The binder covers a mostly helical surface on a DUF4358 domain-containing protein from Eubacteriales. One target helix presents aromatic rings among acidic and polar side chains, a neighboring helix adds an isoleucine and an arginine, and strands and loops border the patch. The helical minibinder, 87 residues long, lays its third helix across this surface and reaches one edge with its first.

Target sequence: MTSSVKYIRRACCGALAILSLTACGKSSMSLDPAETVEQMKDKLTFTDQMTVVDMEGALRIYGVDEALVSDCAALRGSGATAENFSVWKTANEQDAEELEDQLENFLQSWIDGYSDYKPEEVPKLESAVLTQEDHYVILCVSADNEAAETYIDDLLDA

Starting binder sequence: QEEEEEEDEDIEEIYKELKEEFKELAKKLARSEDEDEIDEVEEEFEDFLDRIEDIIENDEDFSDERFHRLFIFFRFQMFQLLLILRR

Co-folded model of the target and the binder:
Amino acid sequence: MTSSVKYIRRACCGALAILSLTACGKSSMSLDPAETVEQMKDKLTFTDQMTVVDMEGALRIYGVDEALVSDCAALRGSGATAENFSVWKTANEQDAEELEDQLENFLQSWIDGYSDYKPEEVPKLESAVLTQEDHYVILCVSADNEAAETYIDDLLDA
Amino acid sequence: QEEEEEEDEDIEEIYKELKEEFKELAKKLARSEDEDEIDEVEEEFEDFLDRIEDIIENDEDFSDERFHRLFIFFRFQMFQLLLILRR
Repeated sequence: MTSSVKYIRRACCGALAILSLTACGKSSMSLDPAETVEQMKDKLTFTDQMTVVDMEGALRIYGVDEALVSDCAALRGSGATAENFSVWKTANEQDAEELEDQLENFLQSWIDGYSDYKPEEVPKLESAVLTQEDHYVILCVSADNEAAETYIDDLLDA
Repeated sequence: QEEEEEEDEDIEEIYKELKEEFKELAKKLARSEDEDEIDEVEEEFEDFLDRIEDIIENDEDFSDERFHRLFIFFRFQMFQLLLILRR
């Protein structure tokens, strides 16, 4: 009498070892949100006066689900432009994916709002850089988002 | 104002009225000179946001994404202004 159980999971021991290795040895990326916003304040192109905002302030003005966020910091404008920049750290990549989705919804909301209040700012929002790498999310709305994307890609590749 | 559909006209008028009310709150906040005045306007803004949420929850016609997006935009703008004034 042969077994009718078709279990293949123990035959995938190599897959489990690969997962264990990636979990243990994959910590090559480490950003400090506060330091990152300070550095990027001088590199990014803004037409507004930009002020550094700590985690408490960033959570308040962005209104994201705080349970997703381990650390963050931002650059805020004066409210006269759509310009802003933020760096977010989450506990894991899944939380970063959810946070990125929330920030995408906020971008759409900002496009709708600025279409009425300052339509000249809408192109900045439509070309905004919103990206996730590992357990980090970065959002940039600047006066030159193509240059910003280059700087952000370099930051994330380091 | 659109006169082709009465229901669409009412929604657009409410949308316009909310934007004008936000502008008045933002002006009031910008004129505030001390923490008590800022606190008062912040409370008025929170009440304003609560009214928008009530409209969205209590009227199936207001499941329009435009009202949800308006709420998010007003919240973002107002809290930025609050941080500026309290620093």

All structures here are computed rather than measured, so every effect on binding is a prediction. Mutations are always in the binder, and each trial is built on and compared with the running best, initially the starting design.

## Trial 1: positions 72 and 86

Isoleucine 72 to tyrosine and arginine 86 to lysine, both in the third helix, leave predicted affinity about level. Ile72 packs against target Phe106 and Ser109, while the tyrosine keeps only Phe106. Arg86 lies near the like-charged target Arg60, and the lysine makes no lasting contact. Lost packing and eased repulsion may offset each other. The starting design remains the running best.

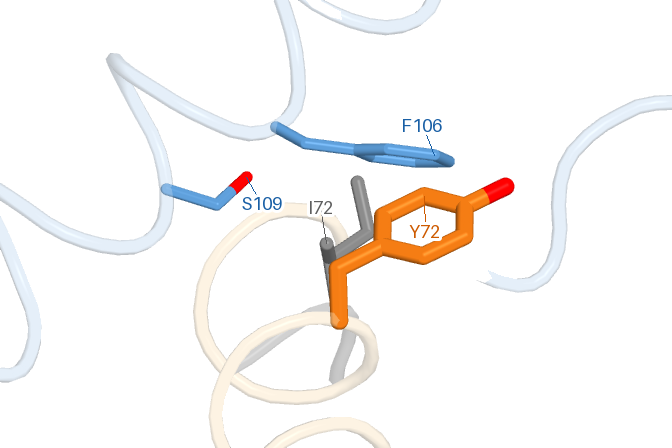
Isoleucine 72 to tyrosine beside target Phe106 and Ser109, with the old side chain gray, the new one orange and target residues blue. Here and below, any dashes link polar atoms that lie close in one sampled model; the text follows the consensus of the predictions, so the two can differ.

## Trial 2: positions 69 and 73

With arginine 69 to leucine and phenylalanine 73 to isoleucine, predicted affinity falls sharply. In the third helix, Arg69 packs on target Gln108, Ser109 and Asp112, forming a salt bridge with the aspartate. One turn along, Phe73 covers target Trp110, Gly113, Tyr114 and Tyr117. The variant cannot be placed reliably, plausibly because it loses both a charge pair and a broad ring. Neither mutation is kept.

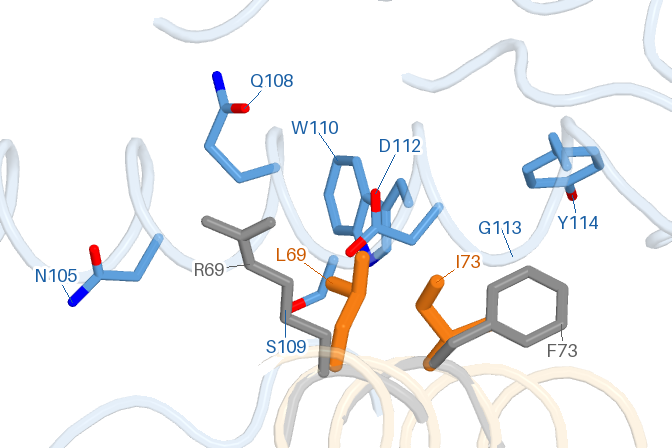
Arginine 69 to leucine and phenylalanine 73 to isoleucine, laid onto the earlier design's pose near target Ser109, Trp110, Asp112 and Tyr114.

## Trial 3: positions 72 and 75

Isoleucine 72 to tryptophan with arginine 75 to glutamine is predicted to bind worse. Arg75, also in the third helix, only grazes target Arg60, Tyr62 and Gly63. Tryptophan may be too bulky for the spot by target Phe106, but the variant's placement is uncertain and either mutation could be responsible. Both are dropped.

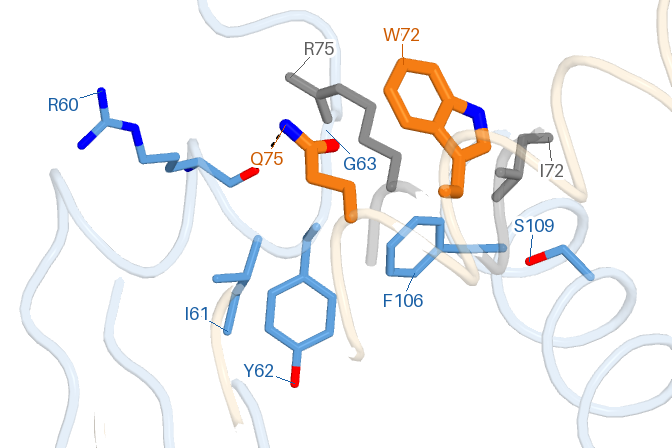
Isoleucine 72 to tryptophan and arginine 75 to glutamine, with target Arg60, Tyr62, Phe106 and Ser109.

## Trial 4: positions 80 and 81

Glutamine 80 to methionine and leucine 81 to isoleucine, neighbors in the third helix, give a predicted loss. Gln80 rests on target Ile61, and Leu81 has no persistent partner. No dependable binding arrangement emerges for the variant, so the contacts leave the loss unexplained. The running best stands.

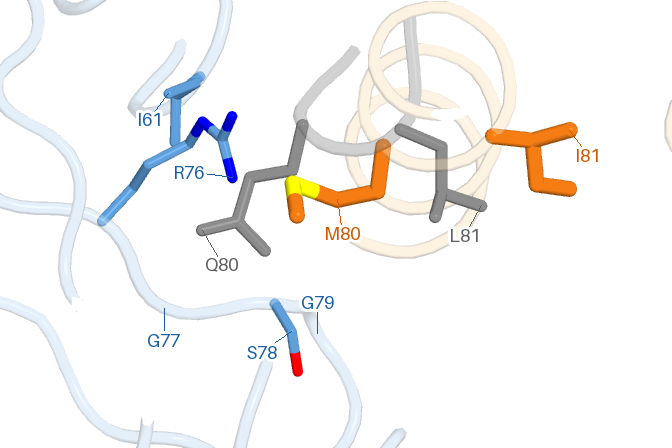
Glutamine 80 to methionine and leucine 81 to isoleucine, near target Ile61, Arg76 and Ser78.

## Trial 5: position 76

Phenylalanine 76 to glutamine, midway along the third helix, is predicted to bind much more tightly. The phenylalanine packs against target Ile61, Tyr62 and Trp110. Glutamine retains the Tyr62 and Trp110 packing and adds hydrogen bonds to Trp110 and the Tyr62 backbone. This greasy-looking site apparently holds polar groups that an amide can satisfy and a phenyl ring cannot.

Elsewhere, binder Gln80 gains packing and a hydrogen bond with target Arg76, and binder Phe22 replaces Phe73 against target Tyr117. The salt bridge from binder Glu42 to target Arg60 disappears. The Gln76 variant becomes the running best.

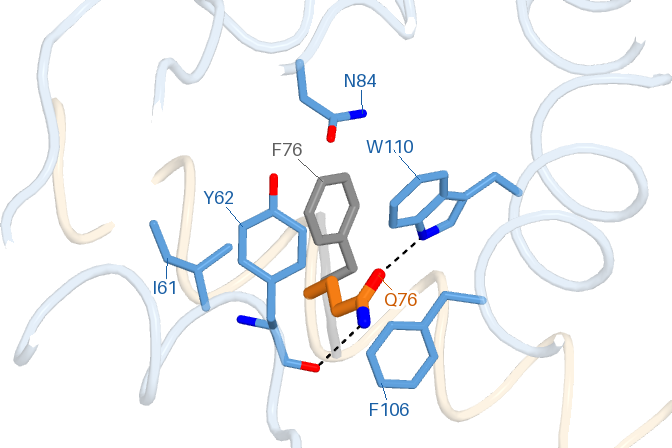
Phenylalanine 76 to glutamine among target Ile61, Tyr62, Phe106 and Trp110.

## Trial 6: positions 69 and 75

Arginine 69 to tyrosine plus arginine 75 to aspartate brings a large predicted loss. Tyrosine cannot form Arg69's salt bridge to target Asp112. Aspartate lacks the donor groups of Arg75, which in the running best hydrogen-bonds to the backbone of target Arg60. Either could matter, though the variant's position on the target is unresolved. Both arginines stay.

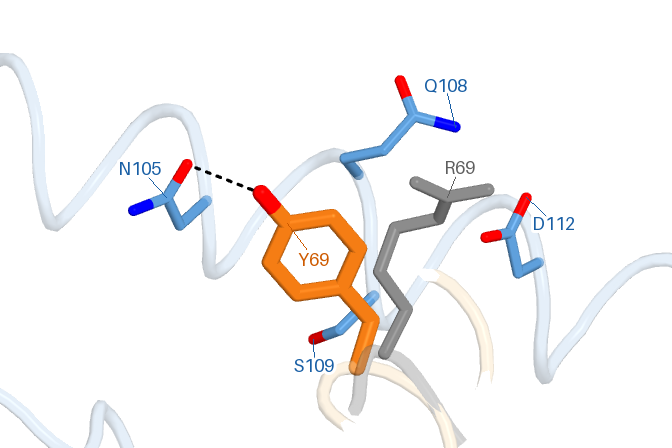
Arginine 69 to tyrosine near target Gln108, Ser109 and Asp112.

## Trial 7: positions 79 and 83

Predicted affinity rises with phenylalanine 79 to tyrosine and leucine 83 to phenylalanine, late in the third helix. Tyr79 lies against target Arg60 and Ile61, as the phenylalanine does. Leu83 touches target Val53 and Ile61, and Phe83 extends this to Thr51 and Gly57. Glycine leaves room for a flat ring, so wider coverage is a plausible explanation, although the mutations are not separated here. Both enter the running best.

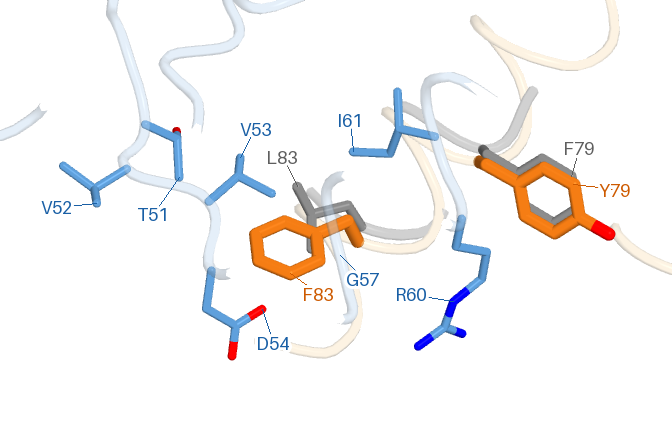
Leucine 83 to phenylalanine and phenylalanine 79 to tyrosine, against target Thr51, Val53, Gly57, Arg60 and Ile61.

## Trial 8: positions 73 and 84

The variant with phenylalanine 73 to glycine and isoleucine 84 to leucine is predicted to bind far more weakly. Phe73 covers target Trp110, Gly113 and Tyr114, while Ile84, near the end of the same helix, meets target Ser78. Glycine removes the ring and tends to destabilize helices, making it the likelier cause, but the modeled complex is too uncertain to confirm this. The pair is discarded.

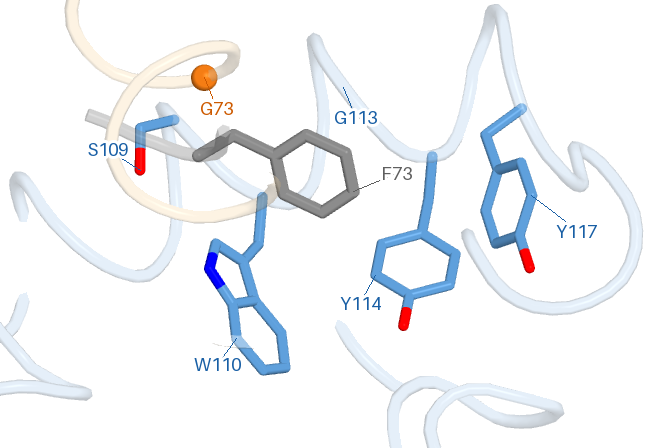
Phenylalanine 73 to glycine opposite target Trp110, Gly113, Tyr114 and Tyr117.

## Trial 9: position 83

Phenylalanine 83 to valine is inferior by the score. Valine keeps target Gly57 and Ile61 but no longer reaches Thr51 or Val53. Binder Ile84 picks up Thr51, while binder Arg87 loses its hydrogen bond to that residue. This single mutation suggests that position 83 needs enough size to span the target's helix and strand. Phe83 stays.

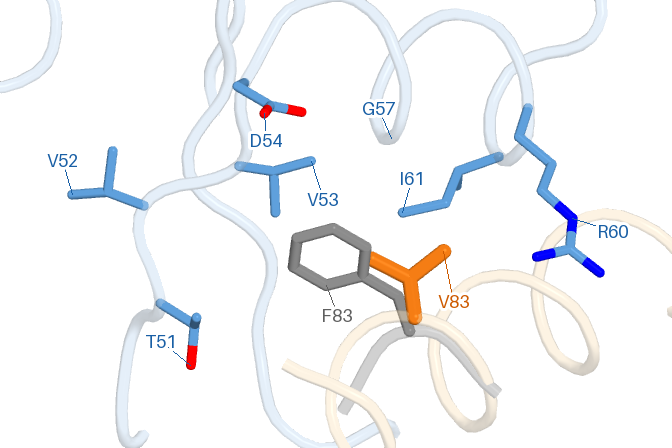
Phenylalanine 83 to valine beside target Thr51, Val53, Gly57 and Ile61.

## Trial 10: positions 69 and 81

Predicted affinity falls with arginine 69 to lysine and leucine 81 to phenylalanine. Lysine preserves the salt bridge to target Asp112 and the packing on Ser109, but loses Gln108. Leu81 just brushes target Ser78, whereas Phe81 settles on target Gly79. Arginine's broader end group may matter beyond its charge, or the new ring may carry a cost. Neither is carried forward.

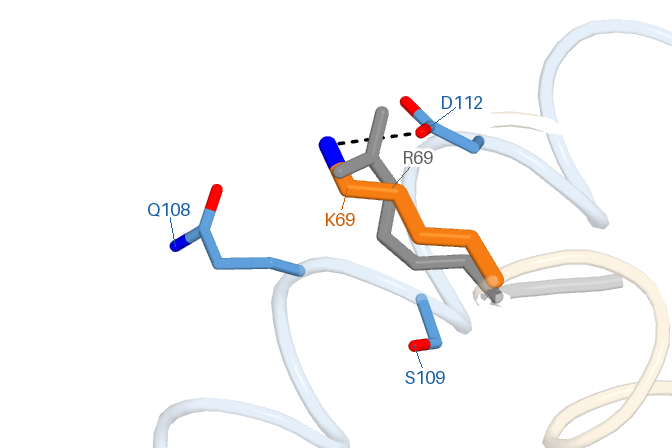
Arginine 69 to lysine with target Gln108, Ser109 and Asp112.

## Trial 11: positions 22 and 72

Phenylalanine 22 to leucine, in the first helix, together with isoleucine 72 to methionine is predicted to bind much worse. Leu22 loses the ring's light touch on target Tyr117. Met72 keeps target Phe106 but not Ser109, just as Tyr72 does in trial 1 with little net effect, so that change seems insufficient as an explanation.

The wider rearrangement may matter more. Binder Gln76 leaves target Tyr62 and hydrogen-bonds to target Arg76, and binder Lys19 stops packing on target Asp116. New packing by binder Leu70 on target Asp112 and binder Phe73 on target Tyr117 does not appear to compensate. The running best is unchanged.

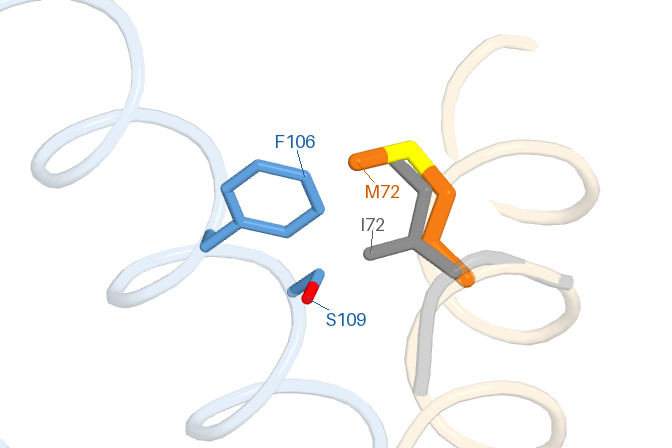
Isoleucine 72 to methionine beside target Phe106 and Ser109.

## Trial 12: position 76

Glutamine 76 to valine produces a steep predicted loss. Valine packs on target Ile61, Phe106 and Trp110 but cannot make either of glutamine's hydrogen bonds. Binder Gln77 gains packing on target Trp110, while binder Ile72, Phe83 and Arg87 lose contact with target Phe106, Ile61 and Thr51, respectively. With both a large and a small hydrophobe trailing glutamine, hydrogen bonding is the likely advantage. Gln76 is retained.

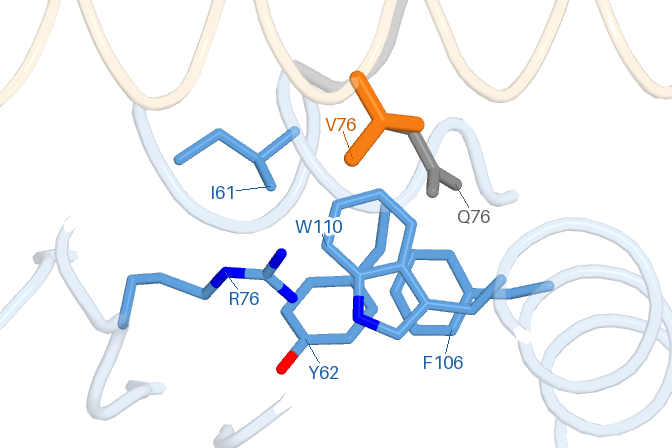
Glutamine 76 to valine among target Ile61, Tyr62, Phe106 and Trp110.

## Trial 13: positions 79 and 87

Tyrosine 79 to phenylalanine and arginine 87 to histidine, at the binder's tip, make little difference to predicted affinity. Either ring at 79 packs on target Arg60 and Ile61. His87 gives up the arginine's packing and hydrogen bond with target Thr51. Both the hydroxyl and this terminal contact seem dispensable, which points toward position 83 as the source of the gain in trial 7. The running best keeps Tyr79 and Arg87.

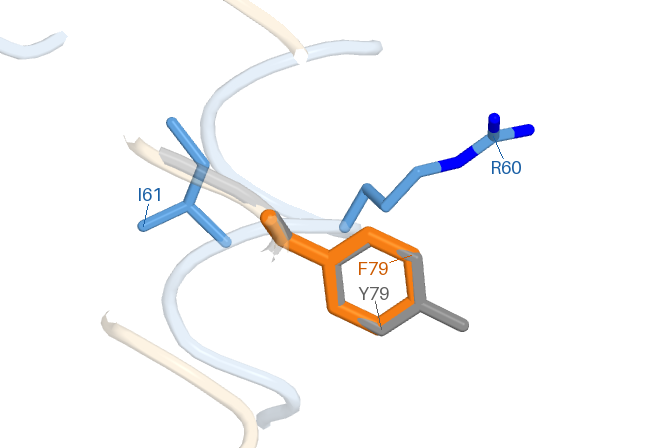
Tyrosine 79 to phenylalanine against target Arg60 and Ile61.

## Trial 14: positions 66 and 69

Arginine 66 to tyrosine with arginine 69 to tyrosine is far inferior by the score. Arg66, early in the third helix, has no regular target partner, and Tyr66 only skims target Asp112. Tyr69 packs on target Gln108 and Ser109, and its backbone hydrogen-bonds to Ser109, but the salt bridge is gone. Binder Arg87 also loses its bond to target Thr51. Removing two positive charges near an acidic patch probably contributes, and both mutations are set aside.

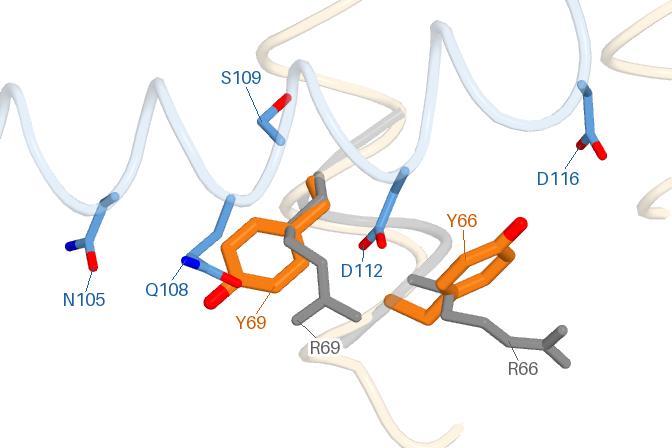
Arginine 69 to tyrosine and arginine 66 to tyrosine, near target Gln108, Ser109, Asp112 and Asp116.

## Trial 15: positions 66 and 69

With arginine 66 to phenylalanine and arginine 69 to glutamate, predicted affinity falls a long way. Glutamate puts a negative charge where Arg69 pairs with target Asp112, and Phe66 removes a nearby positive one. Repulsion is a reasonable inference, though no trustworthy pose is available to show it. Neither mutation is adopted.

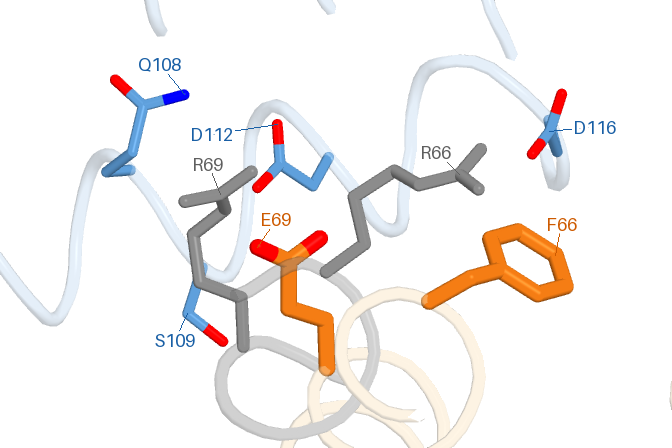
Arginine 69 to glutamate and arginine 66 to phenylalanine, near target Asp112 and Asp116.

## Trial 16: positions 19 and 83

Lysine 19 to methionine, in the first helix, and phenylalanine 83 to tyrosine give a predicted gain. Lys19 packs on target Asp116 and forms a salt bridge with it. Methionine trades that charge pair for packing across target Gly113, Asp116 and Tyr117, and binder Phe73 regains Tyr117. Tyr83 keeps the phenylalanine's contacts and adds a hydrogen bond to the backbone of target Asp54. Broader nonpolar cover and the new bond could each help. Both mutations join the running best.

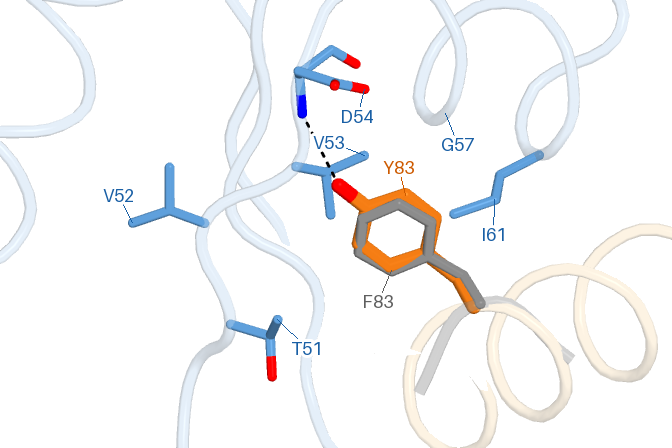
Phenylalanine 83 to tyrosine with target Thr51, Val53, Asp54, Gly57 and Ile61.

## Trial 17: positions 69 and 77

Arginine 69 to tyrosine with glutamine 77 to methionine, both in the third helix, is predicted to bind more weakly. Tyr69 still packs on target Gln108, Ser109 and Asp112, without the salt bridge. Met77 exchanges a hydrogen bond to target Tyr114 for packing on target Gly79, Trp110 and Tyr114. Binder Gln76 shifts its packing from target Tyr62 to Phe106, while binder Met19 and Ile72 lose target Gly113 and Phe106, respectively. The added packing seems not to repay the lost polar interactions, and the running best holds.

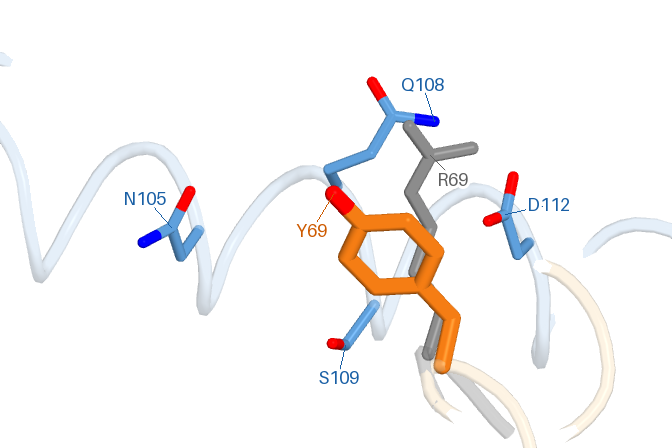
Arginine 69 to tyrosine beside target Gln108, Ser109 and Asp112.

## The final design

The best design overall comes from trial 16. It differs from the start by lysine 19 to methionine, phenylalanine 76 to glutamine, phenylalanine 79 to tyrosine and leucine 83 to tyrosine. It is predicted to bind far better than the start, with a confidently modeled interface.

Final binder sequence: QEEEEEEDEDIEEIYKELMEEFKELAKKLARSEDEDEIDEVEEEFEDFLDRIEDIIENDEDFSDERFHRLFIFFRQQMYQLLYILRR

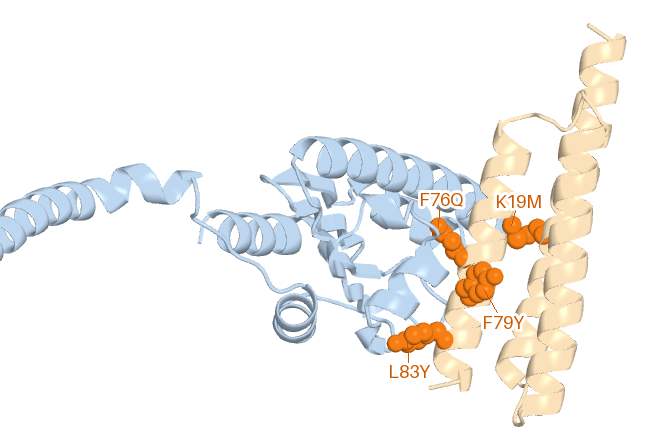
The whole final complex, with the target pale blue, the binder pale orange and side chains that differ from the start as orange spheres.

## What the predictions favor

The clearest preferences come from single mutations. Binder position 76 favors glutamine, which hydrogen-bonds to target Trp110 and the Tyr62 backbone. Position 83 favors a large aromatic spanning target Thr51, Val53, Gly57 and Ile61, with tyrosine also reaching the Asp54 backbone.

Evidence elsewhere comes from paired mutations and is less certain. The predictions favor arginine at binder position 69 facing target Asp112, phenylalanine at 73 over target Trp110 and Gly113, and glutamines at 77 and 80 bonding to target Tyr114 and Arg76. Isoleucine suits 72 beside target Phe106, with tyrosine apparently tolerated, and either phenylalanine or tyrosine serves at 79. On the first helix, Met19, Phe22 and Lys23 cover target Tyr117. The side chains at 86 and 87 appear to matter little.

The predictions argue against hydrophobic replacements at 76, a small side chain at 83, losing the ring at 73, and removing or reversing the charge at 69. Across this surface, they favor close packing that also gives the target's polar groups a partner.